# Nanobody design against a Bacillaceae 4'-phosphopantetheinyl transferase

A tyrosine on a short helix sits at the centre of the site used here, with a glutamate and a lysine one turn away and a stretch of β-sheet alongside. The target is a 4'-phosphopantetheinyl transferase domain-containing protein from Bacillaceae, possibly shown as just one domain, and the binder is a 123-residue nanobody. All structures and effects on binding come from computational prediction, and none is measured.

Target sequence: MISVGIDLVDIERFKLALSRSGELFVSRILTTYEVEKYDSHQWAILFSAKECVIKIIKQLPKGFCLKDIQVDILPNNELLVTLRDPLYRQIDLPTNSVRGTYKKFKDCIVTHLIL

Starting nanobody: QVQLQESGGGLVQAGGSLRLSCTASGRTSDLLGMGWFRQAPGKEREFVATVYWKTGLTDYADSVKGRFTISRDNAKNTVYLQMNSLKPEDTAVYYCAALDPRRPLIPEQYDYWGQGTQVTVSS

Structure prediction before any mutation:
């Protein structure tokens, strides 16, 4: 069975959210690794990939946090998304990693993950 | 390549303090961060602490929060682990580890490891 998560992020609305509550927003969504490795202009991609995982899972486990999902941006607009414990132990997926891609348009980022 | 050298281990009484150091040499300019793991006899190696090079952000294992502090000196390519309020269960070989950003990551895996330094806490 193939599951697909698709997400669209409006770039200007994302930037506005960062400007209004950036430190709190980032601390709730991004891992310390992601903050270290990626610049703020890449954070919309990271957020979109995490939203794709939510759409694949559909039923979020108790205590779920977006920091349980870690995203690596690879060459050629590819993504490797890793599900960290305890999230991975609480869901019924065949693997703890998911692959996908993103495409950046003028006004938005469209991301999809396939499991 | 990156080489890591630990120092500062030893014997200390419970409640005491030690400070570990780890110095990186070789191709160090691209390191993402450095940290510490430990392994007690008969147990698996466990995460202790990490500090990231650019941001200075840190992560700690729950078992050491409030007692251990990791810090960095970028000029010396060195990280320190200040260990306070030491307990006998902190007895382990402490390993320095470094993270290379050029590899896609599972966050708990580090690319380079030191030889280890023994910390023994007596009651």
């Amino acid at each position: 069975m193939i599951s697909v998560g698709i997400d669209l992020v409006d770039i200007e609305r994302f930037k506005l959210a960062l400007s209004r509550s950036g430190e709190l927003f980032v601390s709730r969504i991004l891992t310390t690794y992601e903050v270290e490795k990626y610049d703020s202009h890449q954070w919309a991609i990271l957020f979109s990939a995490k939203e794709c995982v939510i759409k694949i899972i559909k039923q979020l486990p108790k205590g779920f946090c977006l920091k349980d999902i870690q995203v690596d941006i690879l060459p050629n607009n590819e993504l490797l998304v890793t599900l960290r414990d305890p999230l991975y132990r609480q869901i019924d997926l065949p693997t703890n990693s998911v692959r996908g891609t993103y495409k950046k348009f003028k006004d938005c980022i469209v991301t999809h993950l396939i499991l | 390549q990156v080489q890591l050298q630990e120092s500062g281990g030893g014997l200390v009484q419970a409640g005491g303090s030690l400070r570990l150091s780890c110095t990186a040499s070789g191709r160090t300019s691209d390191l993402l961060g450095m940290g510490w793991f430990r392994q007690a006899p008969g147990k698996e190696r466990e995460f202790v602490a990490t500090v990231y090079w650019k941001t200075g952000l840190t992560d700690y294992a729950d078992s050491v929060k409030g007692r251990f502090t990791i810090s960095r000196d970028n000029a010396k390519n060195t990280v320190y682990l200040q260990m306070n309020s030491l307990k006998p269960e902190d007895t382990a070989v402490y390993y320095c580890a470094a993270l290379d950003p050029r590899r896609p990551l599972i966050p708990e895996q580090y690319d380079y490891w030191g030889q280890g330094t023994q910390v023994t806490v007596s009651s």

Numbering runs sequentially along each chain and follows no antibody scheme.

At the start, the binder's L32 (CDR1) and Y52, K54, T55, L57 and D59 (CDR2) cover the target's helix from T32 to K37 and the loop residue D39. In CDR3, L99 rests on the target's Y33, P104 touches its L74, and E108 forms a salt bridge with its R84. Each trial makes one change to the working design, the best one so far, and is judged against it.

## Trial 1: Y52V

Replacing Y52 in CDR2 with valine is predicted to weaken binding severely. The tyrosine lies against the target's T32, Y33 and E36, whereas the variant has no reliable placement on the target. A short, branched side chain probably cannot span the surface that the ring covers.

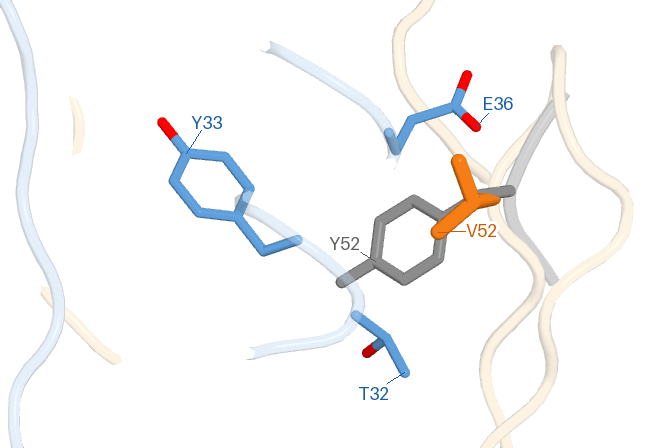
Y52V laid onto the earlier design's pose, with the old side chain in gray, the new one in orange and target residues T32, Y33 and E36 in blue. Here and below, any dashes link polar atoms that lie close in one sampled model; some don't hold up in repeat predictions, and the text doesn't count them.

## Trial 2: L57V

With valine in place of L57, also in CDR2, the modelled interface deteriorates sharply. Leucine nestles against the target's T32 and V35, and the valine variant finds no dependable binding position. Both side chains are hydrophobic, so reach and shape seem to matter here.

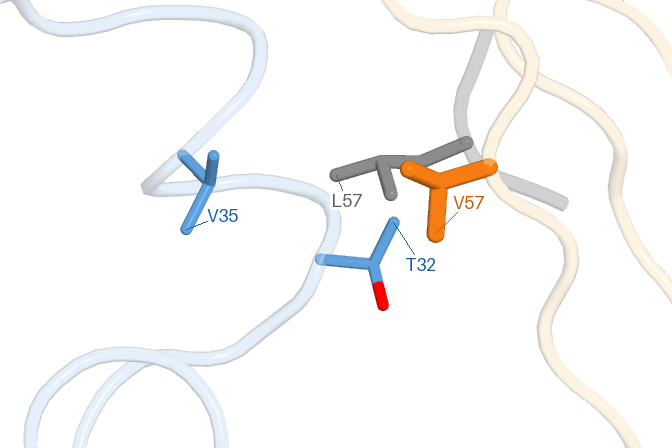
L57V beside target residues T32 and V35.

## Trial 3: Y52N

Asparagine at binder position 52 causes a large drop in predicted binding. The tyrosine's packing on the target's T32, Y33 and E36 again gives way to an uncertain pose. An amide can form hydrogen bonds, as the tyrosine hydroxyl can, but that apparently does not make up for the missing ring.

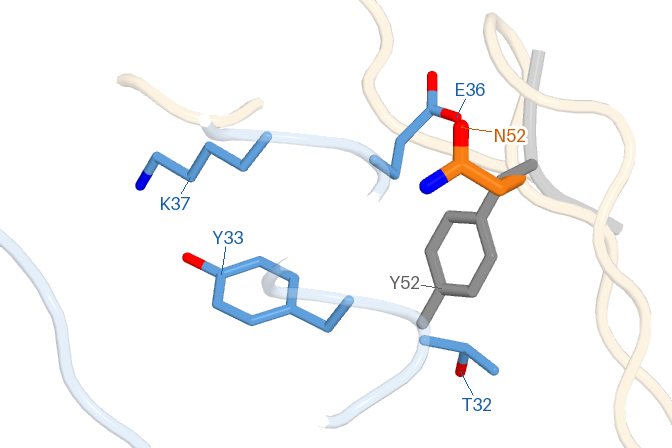
Y52N laid onto the earlier design's pose, near target residues T32, Y33, E36 and K37.

## Trial 4: L105N

Changing L105 in CDR3 to asparagine improves the modelled interface. The leucine has no lasting contact with the target, while N105 packs against the target's Y33 and uses its backbone to hydrogen-bond to Y33 and D72.

Its neighbours join in: the R103 backbone bonds to the target's K37, and P104 gains contact with D72 and L80. In exchange, L99 leaves Y33 and the E108 salt bridge to R84 disappears. Since the new hydrogen bonds come from the backbone, the gain probably reflects how the loop settles more than the amide itself. L105N enters the working design.

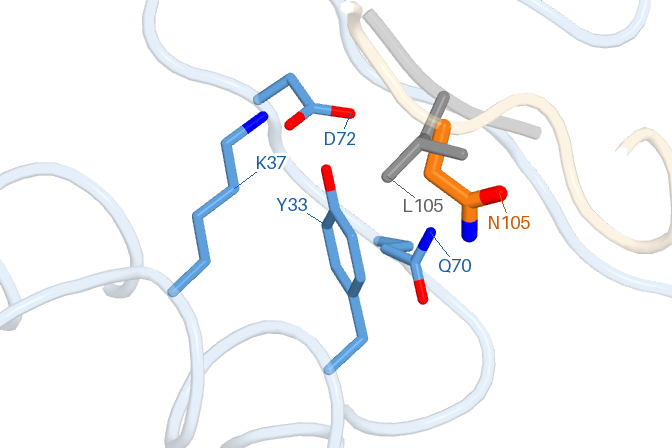
L105N among target residues Y33, K37, Q70 and D72.

## Trial 5: L57F

Phenylalanine at binder position 57 is predicted to weaken binding greatly. Where leucine fits against the target's T32 and V35, the variant yields no trustworthy pose. Together with the valine result, this suggests a close fit that suits neither a shorter side chain nor a bulky ring.

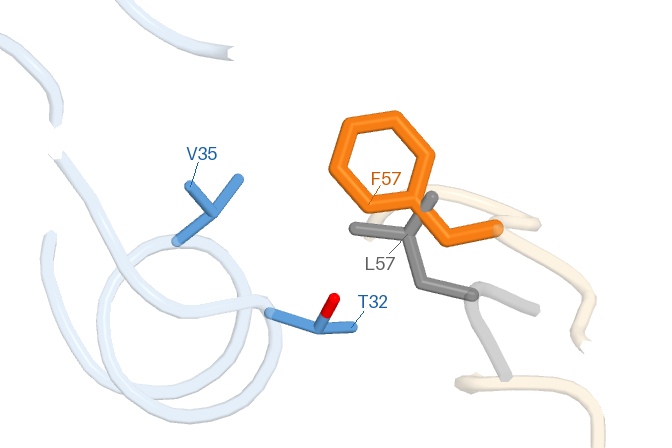
L57F beside target residues T32 and V35.

## Trial 6: P101K

Swapping P101 in CDR3 for lysine is predicted to strengthen binding. The proline's backbone hydrogen-bonds to the target's K37, which the lysine only grazes, so local contacts do not explain the gain.

Elsewhere, the binder's L99 returns to the target's Y33, and N105 adds a hydrogen bond to Q70. Removing the rigid proline may let the loop adjust, and the positive charge may suit a site that includes the acidic E36, D39 and D72. The working design now carries P101K and L105N.

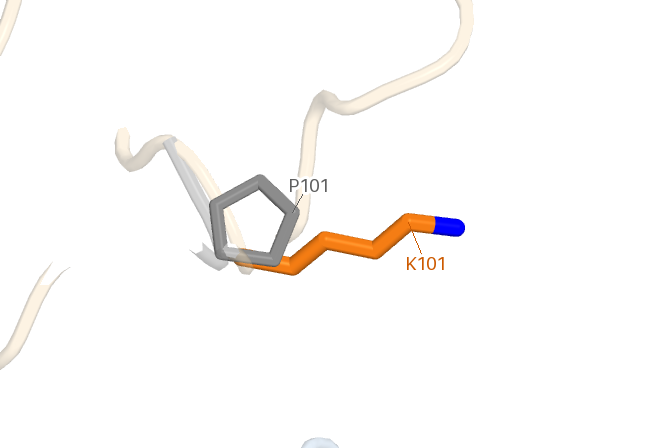
P101K, with no target residue close enough to be drawn.

## Trial 7: Y52Q

The modelled interface deteriorates badly when the binder's Y52 becomes glutamine. Although longer than asparagine, it also leaves the nanobody without a convincing pose. The likely common cause in the valine, asparagine and glutamine variants is the loss of a broad, flat surface against the target's T32, Y33 and E36.

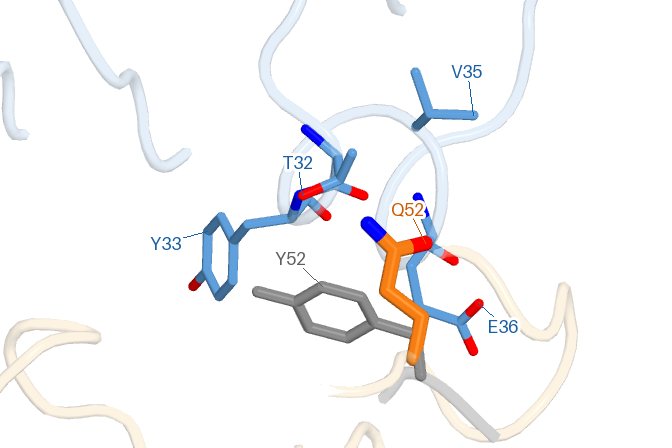
Y52Q laid onto the earlier design's pose, near target residues T32, Y33, V35 and E36.

## Trial 8: N105V

Putting valine at binder position 105 is predicted to weaken binding by a wide margin. It still touches the target's Y33, but the backbone hydrogen bonds to Y33 and D72 vanish, as does the bond to Q70. The binder's L99 also loses Y33. Valine branches right next to the main chain, which may keep the loop out of its hydrogen-bonding position.

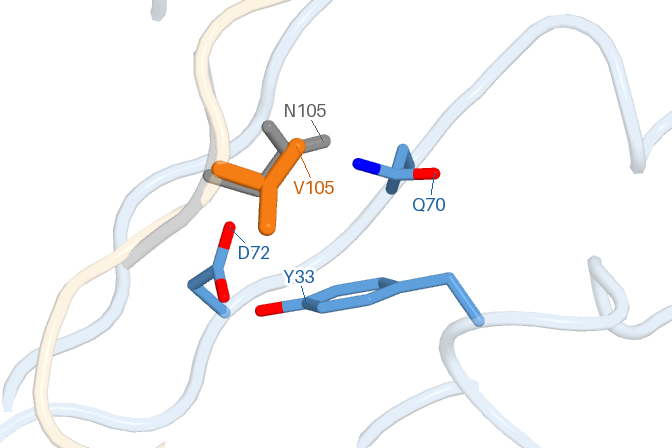
N105V with target residues Y33, Q70 and D72.

## Trial 9: L32Y

Tyrosine in place of L32 in CDR1 makes the modelled interface deteriorate steeply. The leucine tucks against the target's Y33, E36 and K37, while the variant cannot be placed with confidence. The space along this face of the helix is probably too confined for an aromatic ring.

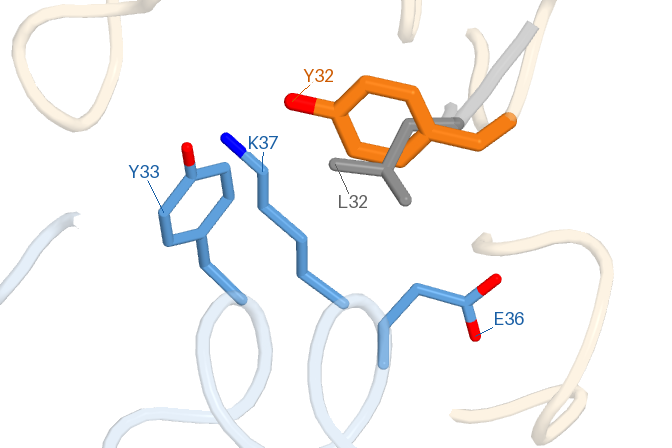
L32Y facing target residues Y33, E36 and K37.

## Trial 10: P104M

Methionine at position 104 in CDR3 is predicted to weaken binding. It keeps the proline's contacts with the target's D72 and L74 and reaches L80 as well. However, the binder's L99 comes off Y33 and N105 loses its bond to Q70. Proline's stiffness may hold the loop in shape, which seems to count for more than extra hydrophobic reach.

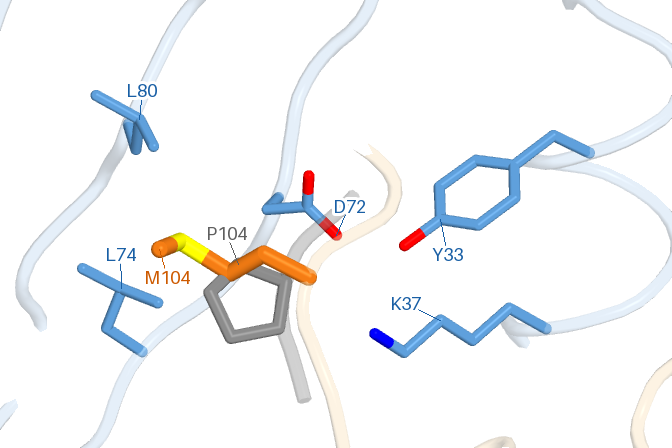
P104M with target residues Y33, K37, D72, L74 and L80.

## Trial 11: K101E

Reversing the charge at binder position 101 with glutamate makes the modelled interface deteriorate. E101 regains the backbone hydrogen bond to the target's K37, which lysine scarcely touches, so the contacts do not account for the result. An unfavorable charge near the target's acidic residues is a possible cause. Both proline and glutamate make this bond, and both fare worse than lysine.

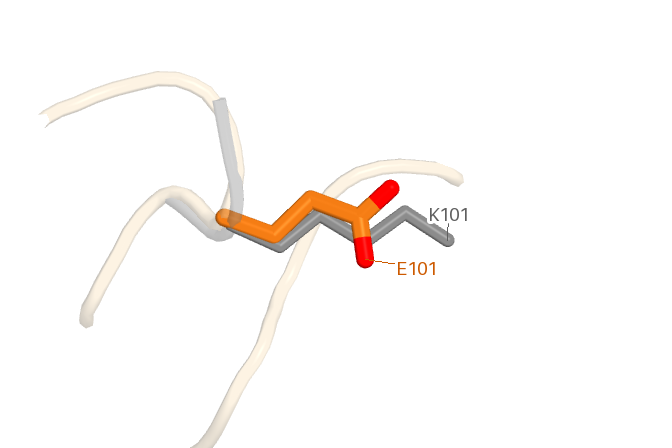
K101E, with no target residue near enough to appear.

## Trial 12: N105L

Restoring leucine at binder position 105 leaves predicted binding essentially unchanged. Leucine cannot make the side-chain bond to the target's Q70, but it keeps the packing on Y33 and the backbone bonds to Y33 and D72.

The same residue makes no stable contact in the starting design, which differs only in having P101. This suggests that either N105 or K101 is enough to seat the loop, and that the Q70 bond adds little. The working design keeps N105.

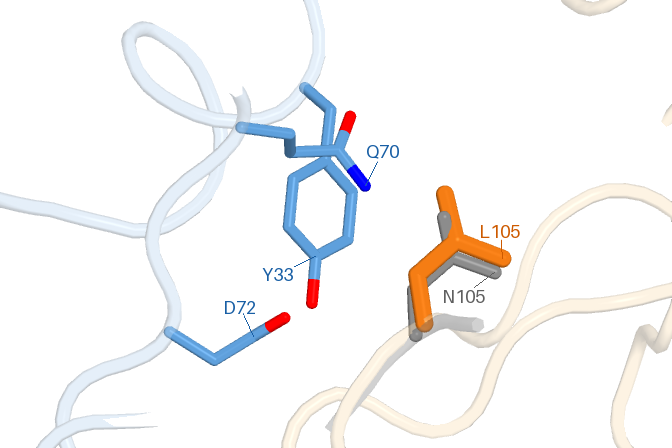
N105L with target residues Y33, Q70 and D72.

## Trial 13: L32F

Phenylalanine at binder position 32 is predicted to weaken binding drastically. It touches the same target residues as leucine, Y33, E36 and K37, but the contacts of CDR3 change. N105 loses its bond to Q70 and now bonds to Y33 through its side chain instead of its backbone. The larger ring may crowd Y33, which both loops share, a reading that also fits the tyrosine variant.

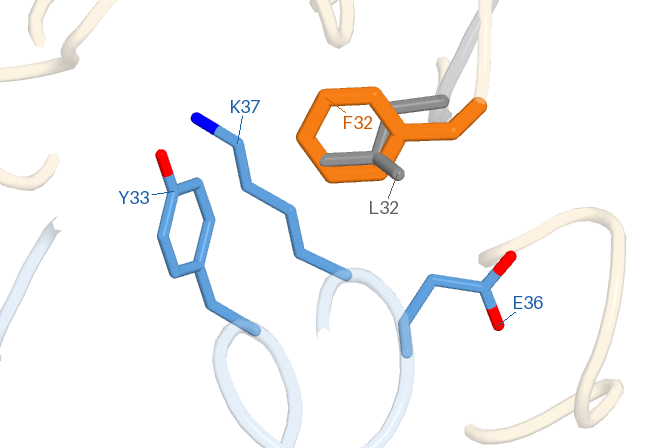
L32F facing target residues Y33, E36 and K37.

## Trial 14: N105P

The modelled interface deteriorates with proline at binder position 105. The asparagine's contacts with the target's Y33 and Q70 and its bond to D72 are replaced by packing on D72 and L74. The binder's P104 loses those same residues, and R103 lets go of K37. Proline has no backbone NH to donate and restricts the chain, which probably puts the loop out of register.

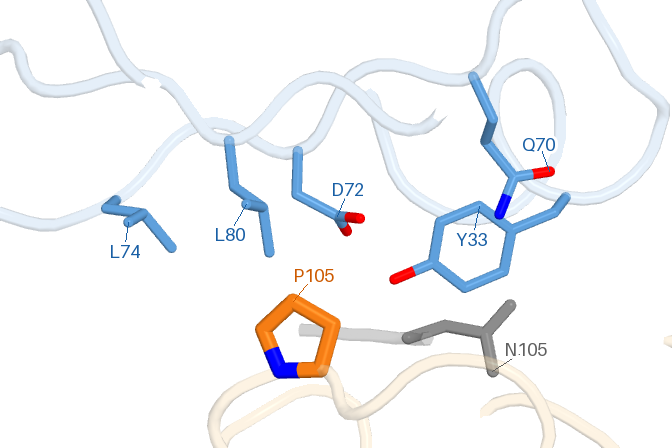
N105P among target residues Y33, Q70, D72, L74 and L80.

## Trial 15: N105D

Aspartate at binder position 105 brings a large loss in predicted binding. The pose shifts, and D105 keeps none of the asparagine's contacts with the target's Y33, Q70 and D72. R103 also loses K37, and P104 leaves D72 and L74. Aspartate has nearly the same shape as asparagine, so repulsion from the target's D72 is the likely cause.

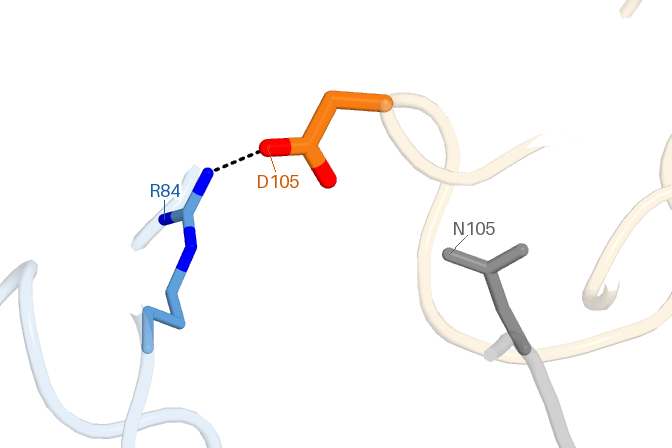
N105D with the old binder laid onto the new pose, showing target residue R84.

## Trial 16: T58V

Exchanging T58 in CDR2 for valine has no appreciable effect on the modelled interface. The two residues are similar in shape, and each only brushes the target's T32, so the hydroxyl appears to contribute little. The working design keeps T58.

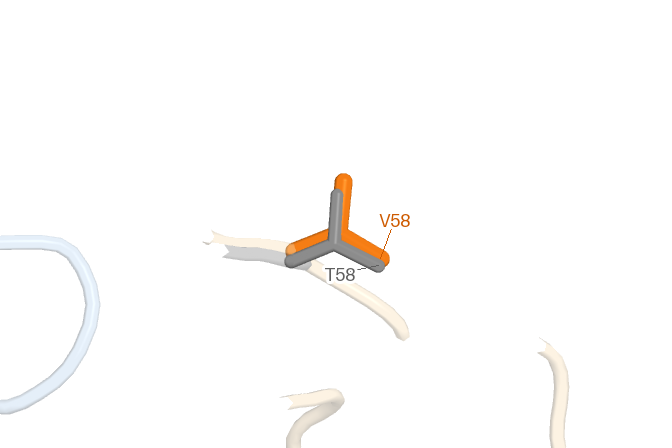
T58V, with no target residue within drawing distance.

## The resulting design

The best design carries P101K and L105N. Its modelled interface is much improved over the start, although the prediction is only moderately confident.

Final nanobody: QVQLQESGGGLVQAGGSLRLSCTASGRTSDLLGMGWFRQAPGKEREFVATVYWKTGLTDYADSVKGRFTISRDNAKNTVYLQMNSLKPEDTAVYYCAALDKRRPNIPEQYDYWGQGTQVTVSS

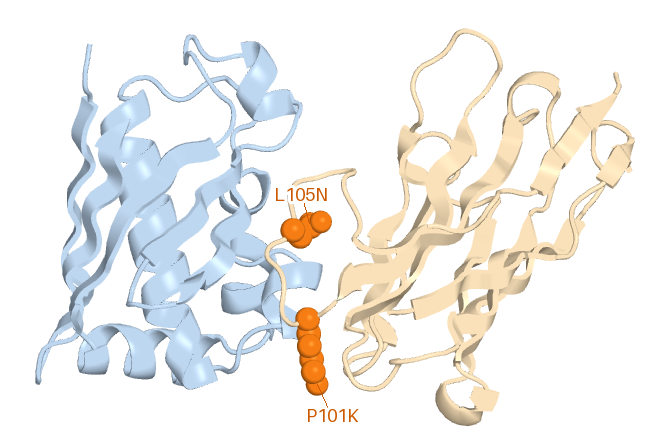
The whole final complex, with the target in pale blue, the binder in pale orange and the changed side chains, K101 and N105, as orange spheres.

## What this target wants from a binder

On the target's helix, the predictions favor close shape matching: tyrosine at binder position 52 across T32, Y33 and E36, leucine at 57 against T32 and V35, and leucine at 32 against Y33, E36 and K37. Polar contacts surround this core, with the binder's K54 and T55 bonding to E36, K54 pairing with D39, and D59 bonding to T32, though no trial tests them.

Toward the sheet, the predictions favor a CDR3 whose backbone can hydrogen-bond to the target's Y33, K37 and D72. That means lysine at 101, proline at 104, and asparagine at 105, where leucine does about as well once K101 is present.

They disfavor smaller, non-aromatic residues at 52, valine or phenylalanine at 57, aromatic rings at 32, methionine at 104, valine or proline at 105, and acidic side chains at 101 and especially at 105, next to the target's D72.